# Redesigning a nanobody against an AsnC/Lrp protein

The target is a transcription regulator AsnC/Lrp ligand binding domain-containing protein from a Euryarchaeota archaeon.

Target sequence: MPRLNKAARGKRRWVGVVFDDKVMSSRQLIQSLSDNLETVKIAWASDDEKIMILGVKLQEYPMLIKNIRETVGVRSLTSSGKIRLVKSRLDSILN

Starting nanobody, numbered sequentially rather than by an antibody scheme: DVQLVESGGGLVQPGGSLRLSCAASGRSFSRRIMGWFRQAPGKEREFVVAILSDVPLDDAVSLEGRFTISRDNAKNTVYLQINSLRPEDTAVYYCASISRSNLAGYFRPSSVDYWGQGTLVTVSS

Backbone model:
């Protein structure tokens, strides 16, 4: 990543993801996605844990997206620097 | 009972832009995943982009944001805006309708319930 300004270094980007539980459990997939990352966290999960919001420090976001794309059983749906926007978009998708 | 009709393909120069349309006949598909796939000569059909409700589904890293999907529910139409066209974008582009139950697999051709007939995009000078 290019050098971030001071205000951006603490910021997170939020990713709504969907898991295909016919492949592996979502918890196992998150561990795999996070192996080379230090700042991934789960901010929200649906009751069945098939849909989640992951957060990551902005510096690690490109690698998280690369890991998601390369992992069978997980797919990104939407992302934003604002978690409320991700939640709103997921509500629209699910309803 | 669903028909999808693509239009807007044609010959365009590298660096140019093109907007494809997909008109859905019959009942509204506002609750379906709508998507675009493409097939270059000698290759398998590949996923481009999809939308559910008003939310473009995010799988654009390999496409560098050059492909933008949108929908117009009043016209029952889905659009694909293609910018910064490159010769490798030459392909037949297919509109696709996918059940919401396949949300985890919207990128797979095997998950598509209905295909359009395709529209050819050729990028050359």

Every structure and binding outcome here is computed, not measured.

## Mutant 1: Asp58Glu, Asp59Glu, Leu103Arg

Built from the starting nanobody, the Asp58Glu/Asp59Glu/Leu103Arg mutant is predicted to be a far weaker binder. In CDR2, Asp58 originally hydrogen-bonds to target Ser76, Leu77 and Ser79, while Asp59 forms salt bridges with target Arg69 and Arg75. In CDR3, Leu103 rests against target Leu77 and Ile93.

The mutant has no reliable pose. Longer acids may fit poorly, or arginine's charge may not suit leucine's hydrophobic surroundings. The starting nanobody remains the running best.

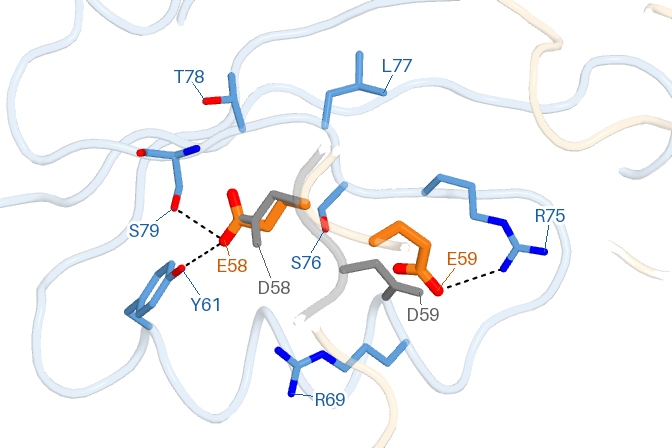
Asp58Glu and Asp59Glu, with old side chains gray, new ones orange, and target residues including Arg69, Arg75 and Ser76 blue. Throughout, dashed lines are the polar contacts of just the one model drawn; some don't hold up in repeat predictions, and the text doesn't count them.

## Mutant 2: Leu52Ile, Asp59Ala, Arg100Lys

The Leu52Ile/Asp59Ala/Arg100Lys form is predicted to perform better than the running best. In CDR2, Ile52 keeps leucine's contact with target Ile93, while Ala59 gives up the salt bridges. In CDR3, Lys100 extends arginine's hydrogen bonding from the backbone of target Ile93 to that of Leu94 and Asn95. No substitution can take sole credit, and all three carry forward.

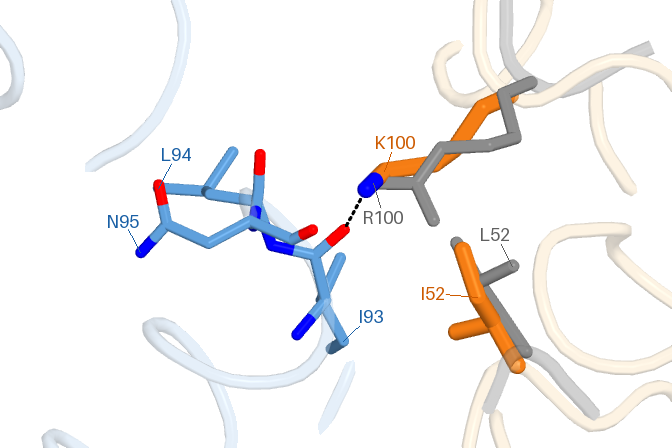
Arg100Lys and Leu52Ile beside target Ile93, Leu94 and Asn95.

## Mutant 3: Asp58Val, Tyr106Ser

The Asp58Val/Tyr106Ser mutant is expected to associate far less readily than the running best, and cannot be confidently placed. Valine's side chain cannot replace aspartate's hydrogen bond to target Ser76. Serine removes a CDR3 ring that lies against target Arg75 and Leu77. Either loss could matter.

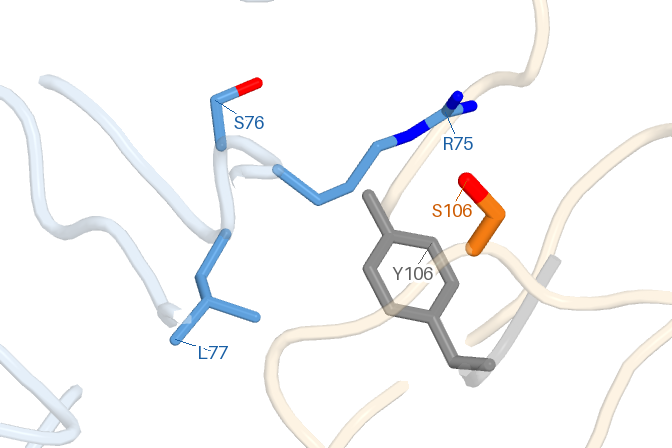
Tyr106Ser overlaid on the earlier pose, near target Arg75, Ser76 and Leu77.

## Mutant 4: Val55Ala

Val55Ala sharply lowers predicted affinity. In CDR2, Val55 nestles against target Arg89 and Ile93. The mutant's pose is uncertain, but alanine is probably too small to preserve that packing.

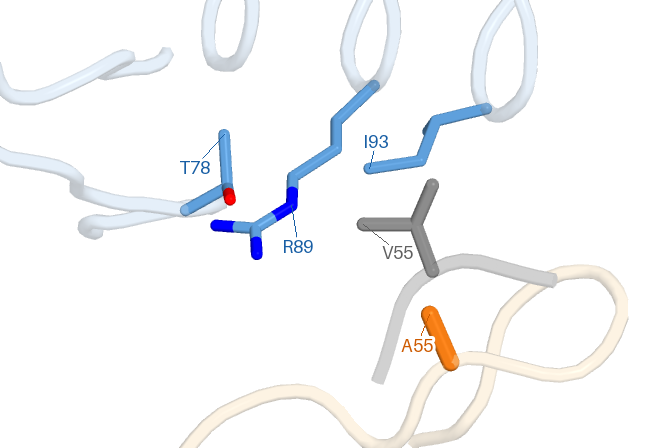
Val55Ala beside target Arg89 and Ile93.

## Mutant 5: Asp58Phe, Tyr106Thr

The binder receives Asp58Phe and Tyr106Thr, and predicted binding declines steeply. No dependable pose emerges. As in mutant 3, the aspartate facing target Ser76 and the ring against target Arg75 disappear together, so their contributions remain entangled.

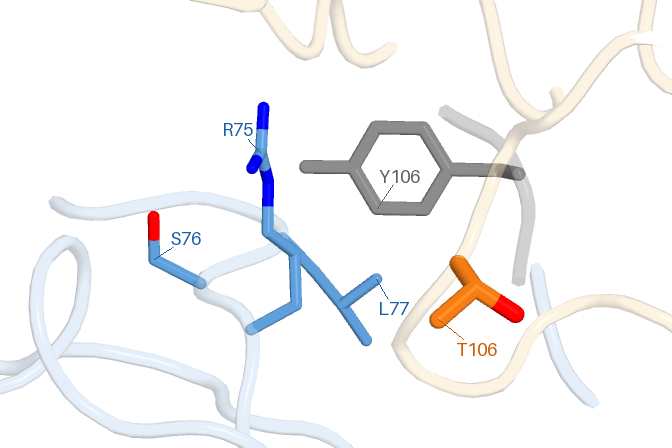
Tyr106Thr overlaid on the earlier pose, near target Arg75, Ser76 and Leu77.

## Mutant 6: Phe107Tyr

Modelling suggests that with Phe107Tyr the binder gains affinity. Both versions of this CDR3 ring lean on target Arg75. The added hydroxyl may suit that polar neighbourhood, but the contacts do not explain the gain. Tyr107 joins the running best.

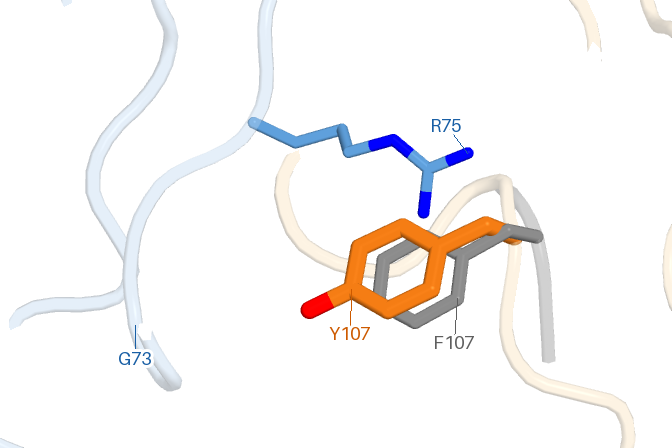
Phe107Tyr beside target Gly73 and Arg75.

## Mutant 7: Leu57Met

Built from the running best, the Leu57Met mutant is predicted to be much the weaker binder. Methionine retains this CDR2 position's contact with target Leu77. Elsewhere, binder Tyr107 gains a hydrogen bond to target Asp20, but binder Lys100 and Ala104 lose target Leu94 and Asp20, respectively. Binder Arg108 also approaches the like-charged target Lys22. These distant shifts may explain the cost.

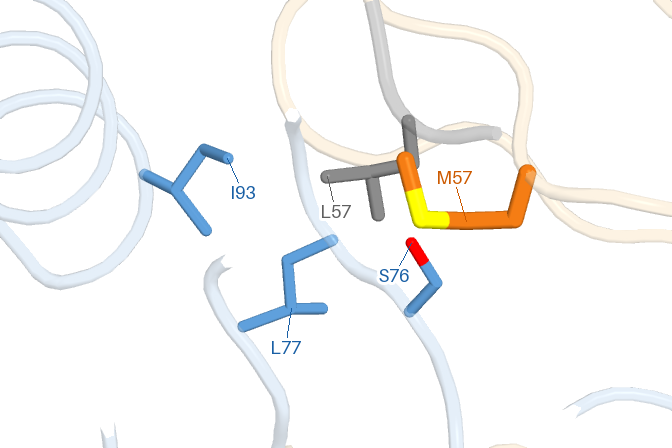
Leu57Met beside target Ser76, Leu77 and Ile93.

## Mutant 8: Pro56Arg, Leu57Tyr, Tyr107His

The Pro56Arg/Leu57Tyr/Tyr107His form performs far worse than the running best in the predictions, with no trustworthy pose. Beforehand, binder Pro56 grazes target Leu77, which binder Leu57 contacts more fully. Losing proline's rigidity, crowding that patch or shrinking the ring against target Arg75 could each contribute.

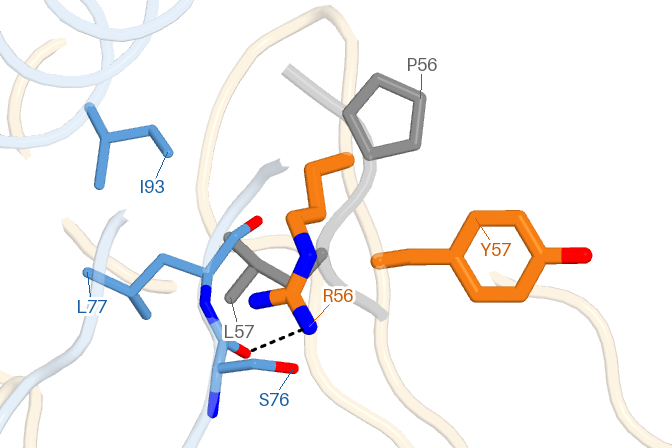
Pro56Arg and Leu57Tyr near target Ser76, Leu77 and Ile93.

## Mutant 9: Leu103Tyr, Tyr107Trp

The Leu103Tyr/Tyr107Trp mutant is modelled as associating much less readily than the running best. Binder residue 103 keeps target Val18 but trades Leu77 and Ile93 for Ile51 and Leu94. Binder Trp107 reaches target Val18 and Asp20 as well as Arg75. Meanwhile, CDR2 loses hydrogen bonds to the target backbone at Leu77 and Ser92, suggesting that the bulkier CDR3 displaces it.

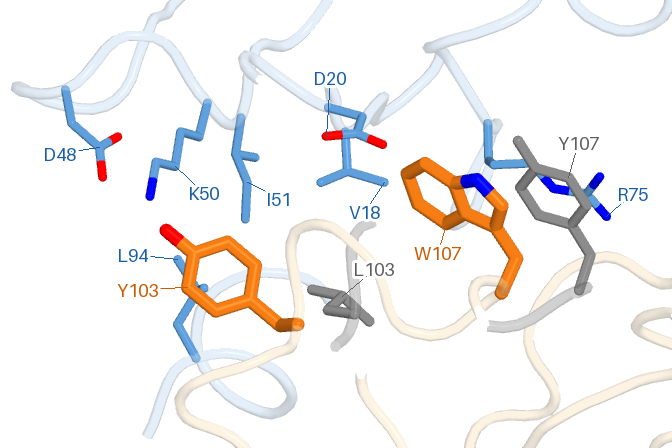
Leu103Tyr and Tyr107Trp among target Val18, Asp20, Ile51, Arg75 and Leu94.

## Mutant 10: Leu57Tyr, Lys100Leu, Leu103Ala

Together, Leu57Tyr, Lys100Leu and Leu103Ala greatly lower computed affinity and leave the pose unresolved. Tyrosine may crowd target Leu77, leucine cannot make lysine's side-chain hydrogen bonds to the target backbone, and alanine offers little to target Val18, Leu77 and Ile93.

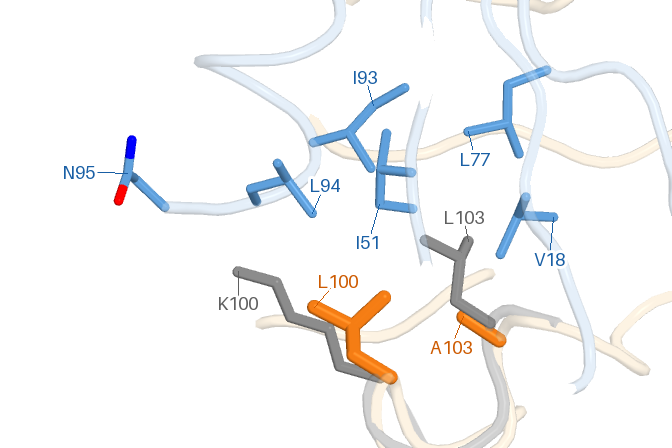
Lys100Leu and Leu103Ala overlaid on the earlier pose, near target Val18, Leu77, Ile93 and Leu94.

## Mutant 11: Leu103Pro, Tyr106Phe

The substitutions are Leu103Pro and Tyr106Phe, and the predicted outcome is a large decline in binding. Proline touches target Val18 and Leu94 but abandons Leu77 and Ile93. Phenylalanine keeps target Arg75 but loses Leu77 and the hydrogen bond to Ser76's backbone. CDR2 sheds the same hydrogen bonds as in mutant 9, hinting that binder Leu103 helps seat both loops.

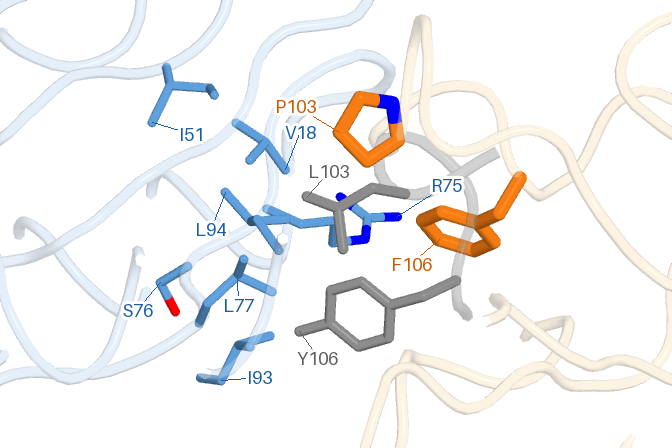
Leu103Pro and Tyr106Phe among target Val18, Arg75, Ser76 and Leu77.

## Mutant 12: Leu57Phe, Lys100Arg

Modelling suggests that with Leu57Phe and Lys100Arg the binder loses much of its affinity. A rigid ring replaces the leucine against target Leu77, and arginine replaces the lysine bonded to target Ile93 and Leu94. Without a credible pose, the cause is unclear.

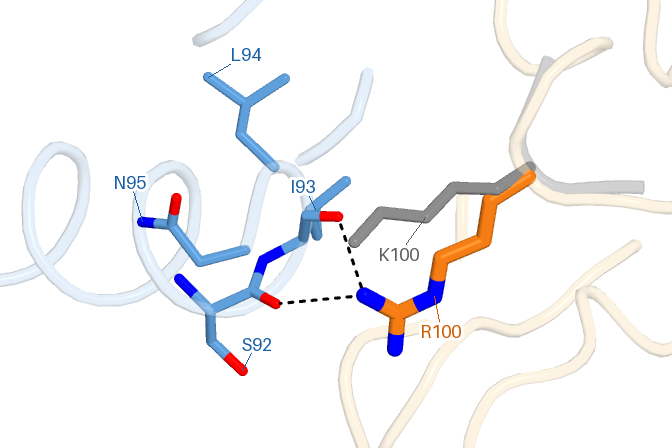
Lys100Arg beside target Ser92 through Asn95.

## Mutant 13: Lys100Arg, Tyr107Phe

Made from the running best, the Lys100Arg/Tyr107Phe mutant is predicted to be the weaker binder. Arginine keeps the hydrogen bond to target Ile93's backbone but loses Leu94, while phenylalanine still meets target Arg75. The decline is consistent with undoing mutant 6.

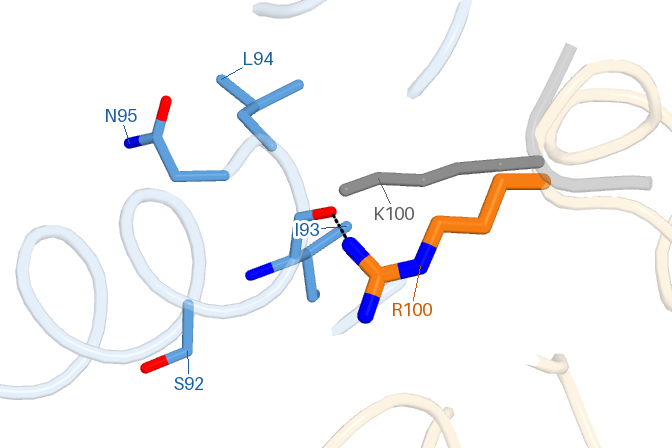
Lys100Arg near target Ile93 and Leu94.

## Mutant 14: Val55Glu, Ala104Tyr

The Val55Glu/Ala104Tyr form is expected to perform far worse than the running best, and its placement is uncertain. Glutamate could pair with target Arg89, but brings charge where valine meets the hydrophobic target Ile93. In CDR3, tyrosine may overfill alanine's spot against target Asp20.

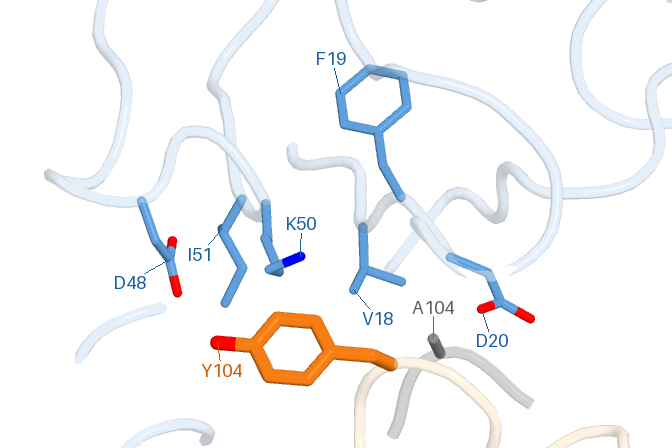
Ala104Tyr near target Val18, Asp20 and Ile51.

## Mutant 15: Lys100Arg

The Lys100Arg mutant is predicted to associate about as readily as the running best, which stays unchanged. Arginine again holds target Ile93's backbone and releases Leu94, so that extra contact seems dispensable. This points to Leu57Phe and Tyr107Phe as the likely liabilities in mutants 12 and 13.

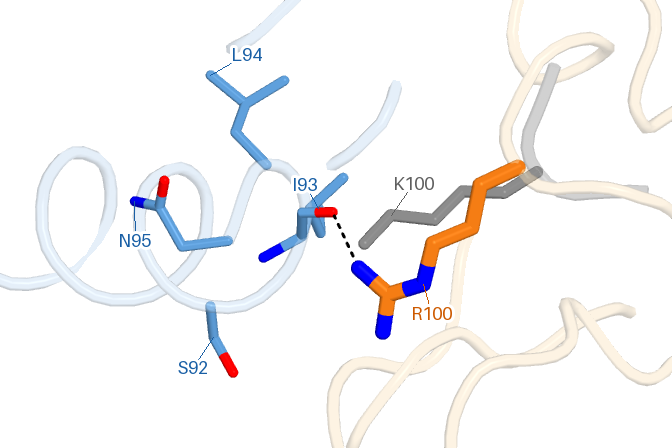
Lys100Arg alongside target Ser92, Ile93, Leu94 and Asn95.

## Mutant 16: Leu103Trp

Leu103Trp lowers predicted affinity drastically. Leucine fits among target Val18, Leu77 and Ile93, whereas tryptophan yields no convincing pose. Both are hydrophobic, so size and shape probably matter here too.

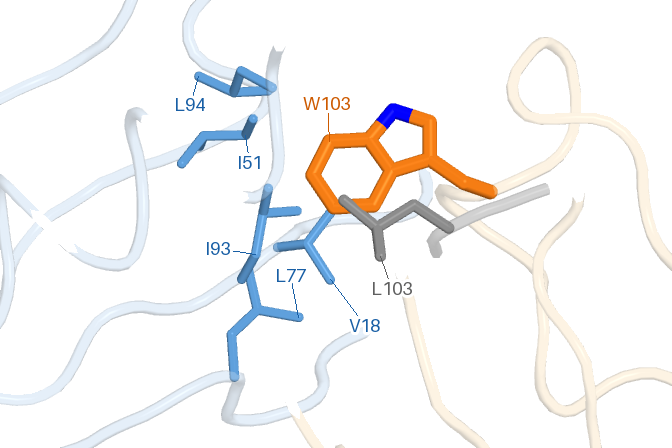
Leu103Trp among target Val18, Leu77 and Ile93.

## Mutant 17: Tyr106Phe

The binder takes Tyr106Phe alone, and computed binding declines. The ring still lies against target Arg75 and Leu77, but the hydrogen bond to Ser76's backbone vanishes, suggesting that the hydroxyl helps anchor CDR3. Binder Lys100 also loses its hold on target Leu94.

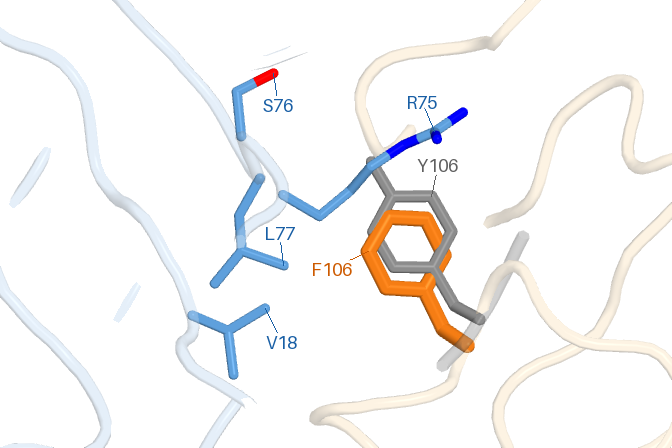
Tyr106Phe beside target Arg75, Ser76 and Leu77.

## Mutant 18: Lys100Arg, Gly105Tyr

Modelling suggests that with Lys100Arg and Gly105Tyr the binder gains affinity. Where CDR3's Gly105 makes no consistent contact, tyrosine rests against target Asp20 and hydrogen-bonds to it. Arginine again keeps only target Ile93.

Elsewhere, binder Asp54 gains a hydrogen bond to target Ser92, and binder Ala104 shifts from target Asp20 to Val18. Binder Leu103 loses target Ile93, and binder Arg108 loses its salt bridge with target Asp20. Since Lys100Arg alone is roughly neutral, Gly105Tyr probably drives the gain. Both carry forward.

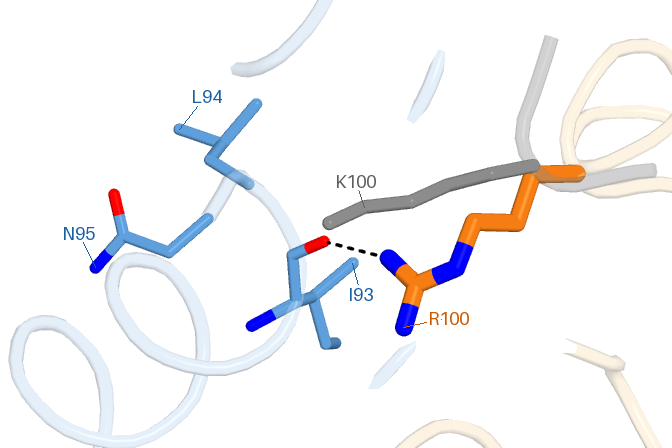
Lys100Arg beside target Ile93, Leu94 and Asn95.

## What this target wants

Mutant 18 is the best design overall and is predicted to bind far better than the start. It carries Leu52Ile, Asp59Ala, Gly105Tyr and Phe107Tyr, with position 100 back at arginine.

Final sequence: DVQLVESGGGLVQPGGSLRLSCAASGRSFSRRIMGWFRQAPGKEREFVVAIISDVPLDAAVSLEGRFTISRDNAKNTVYLQINSLRPEDTAVYYCASISRSNLAYYYRPSSVDYWGQGTLVTVSS

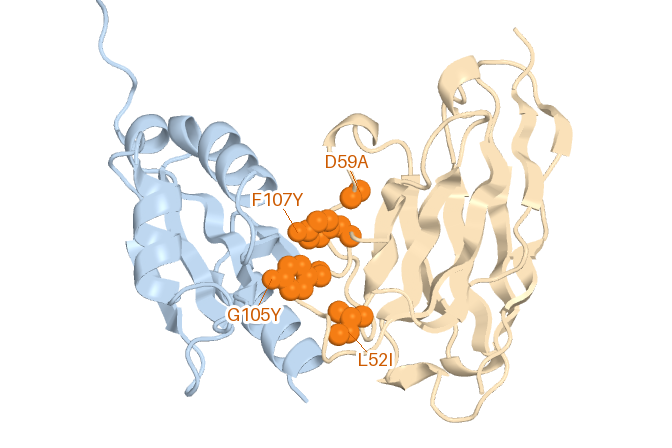
The final complex, with the target pale blue, the binder pale orange and side chains that differ from the start as orange spheres.

The predictions favor branched aliphatic side chains at binder positions 52, 55, 57 and 103, covering target Val18, Leu77 and Ile93. They also favor tyrosines at binder positions 105, 106 and 107, offering rings and hydroxyls to the polar surface around target Asp20, Arg75 and Ser76.

Binder position 100 accepts lysine or arginine to reach the target backbone. Binder Asp58 looks worth keeping against target Ser76 and Leu77, although it is never changed alone. The original salt bridges from binder positions 59 and 108 appear expendable.

The predictions argue against shrinking binder Val55, replacing its Leu57 or Leu103 even with other hydrophobic residues, and removing the hydroxyl from its Tyr106 or Tyr107.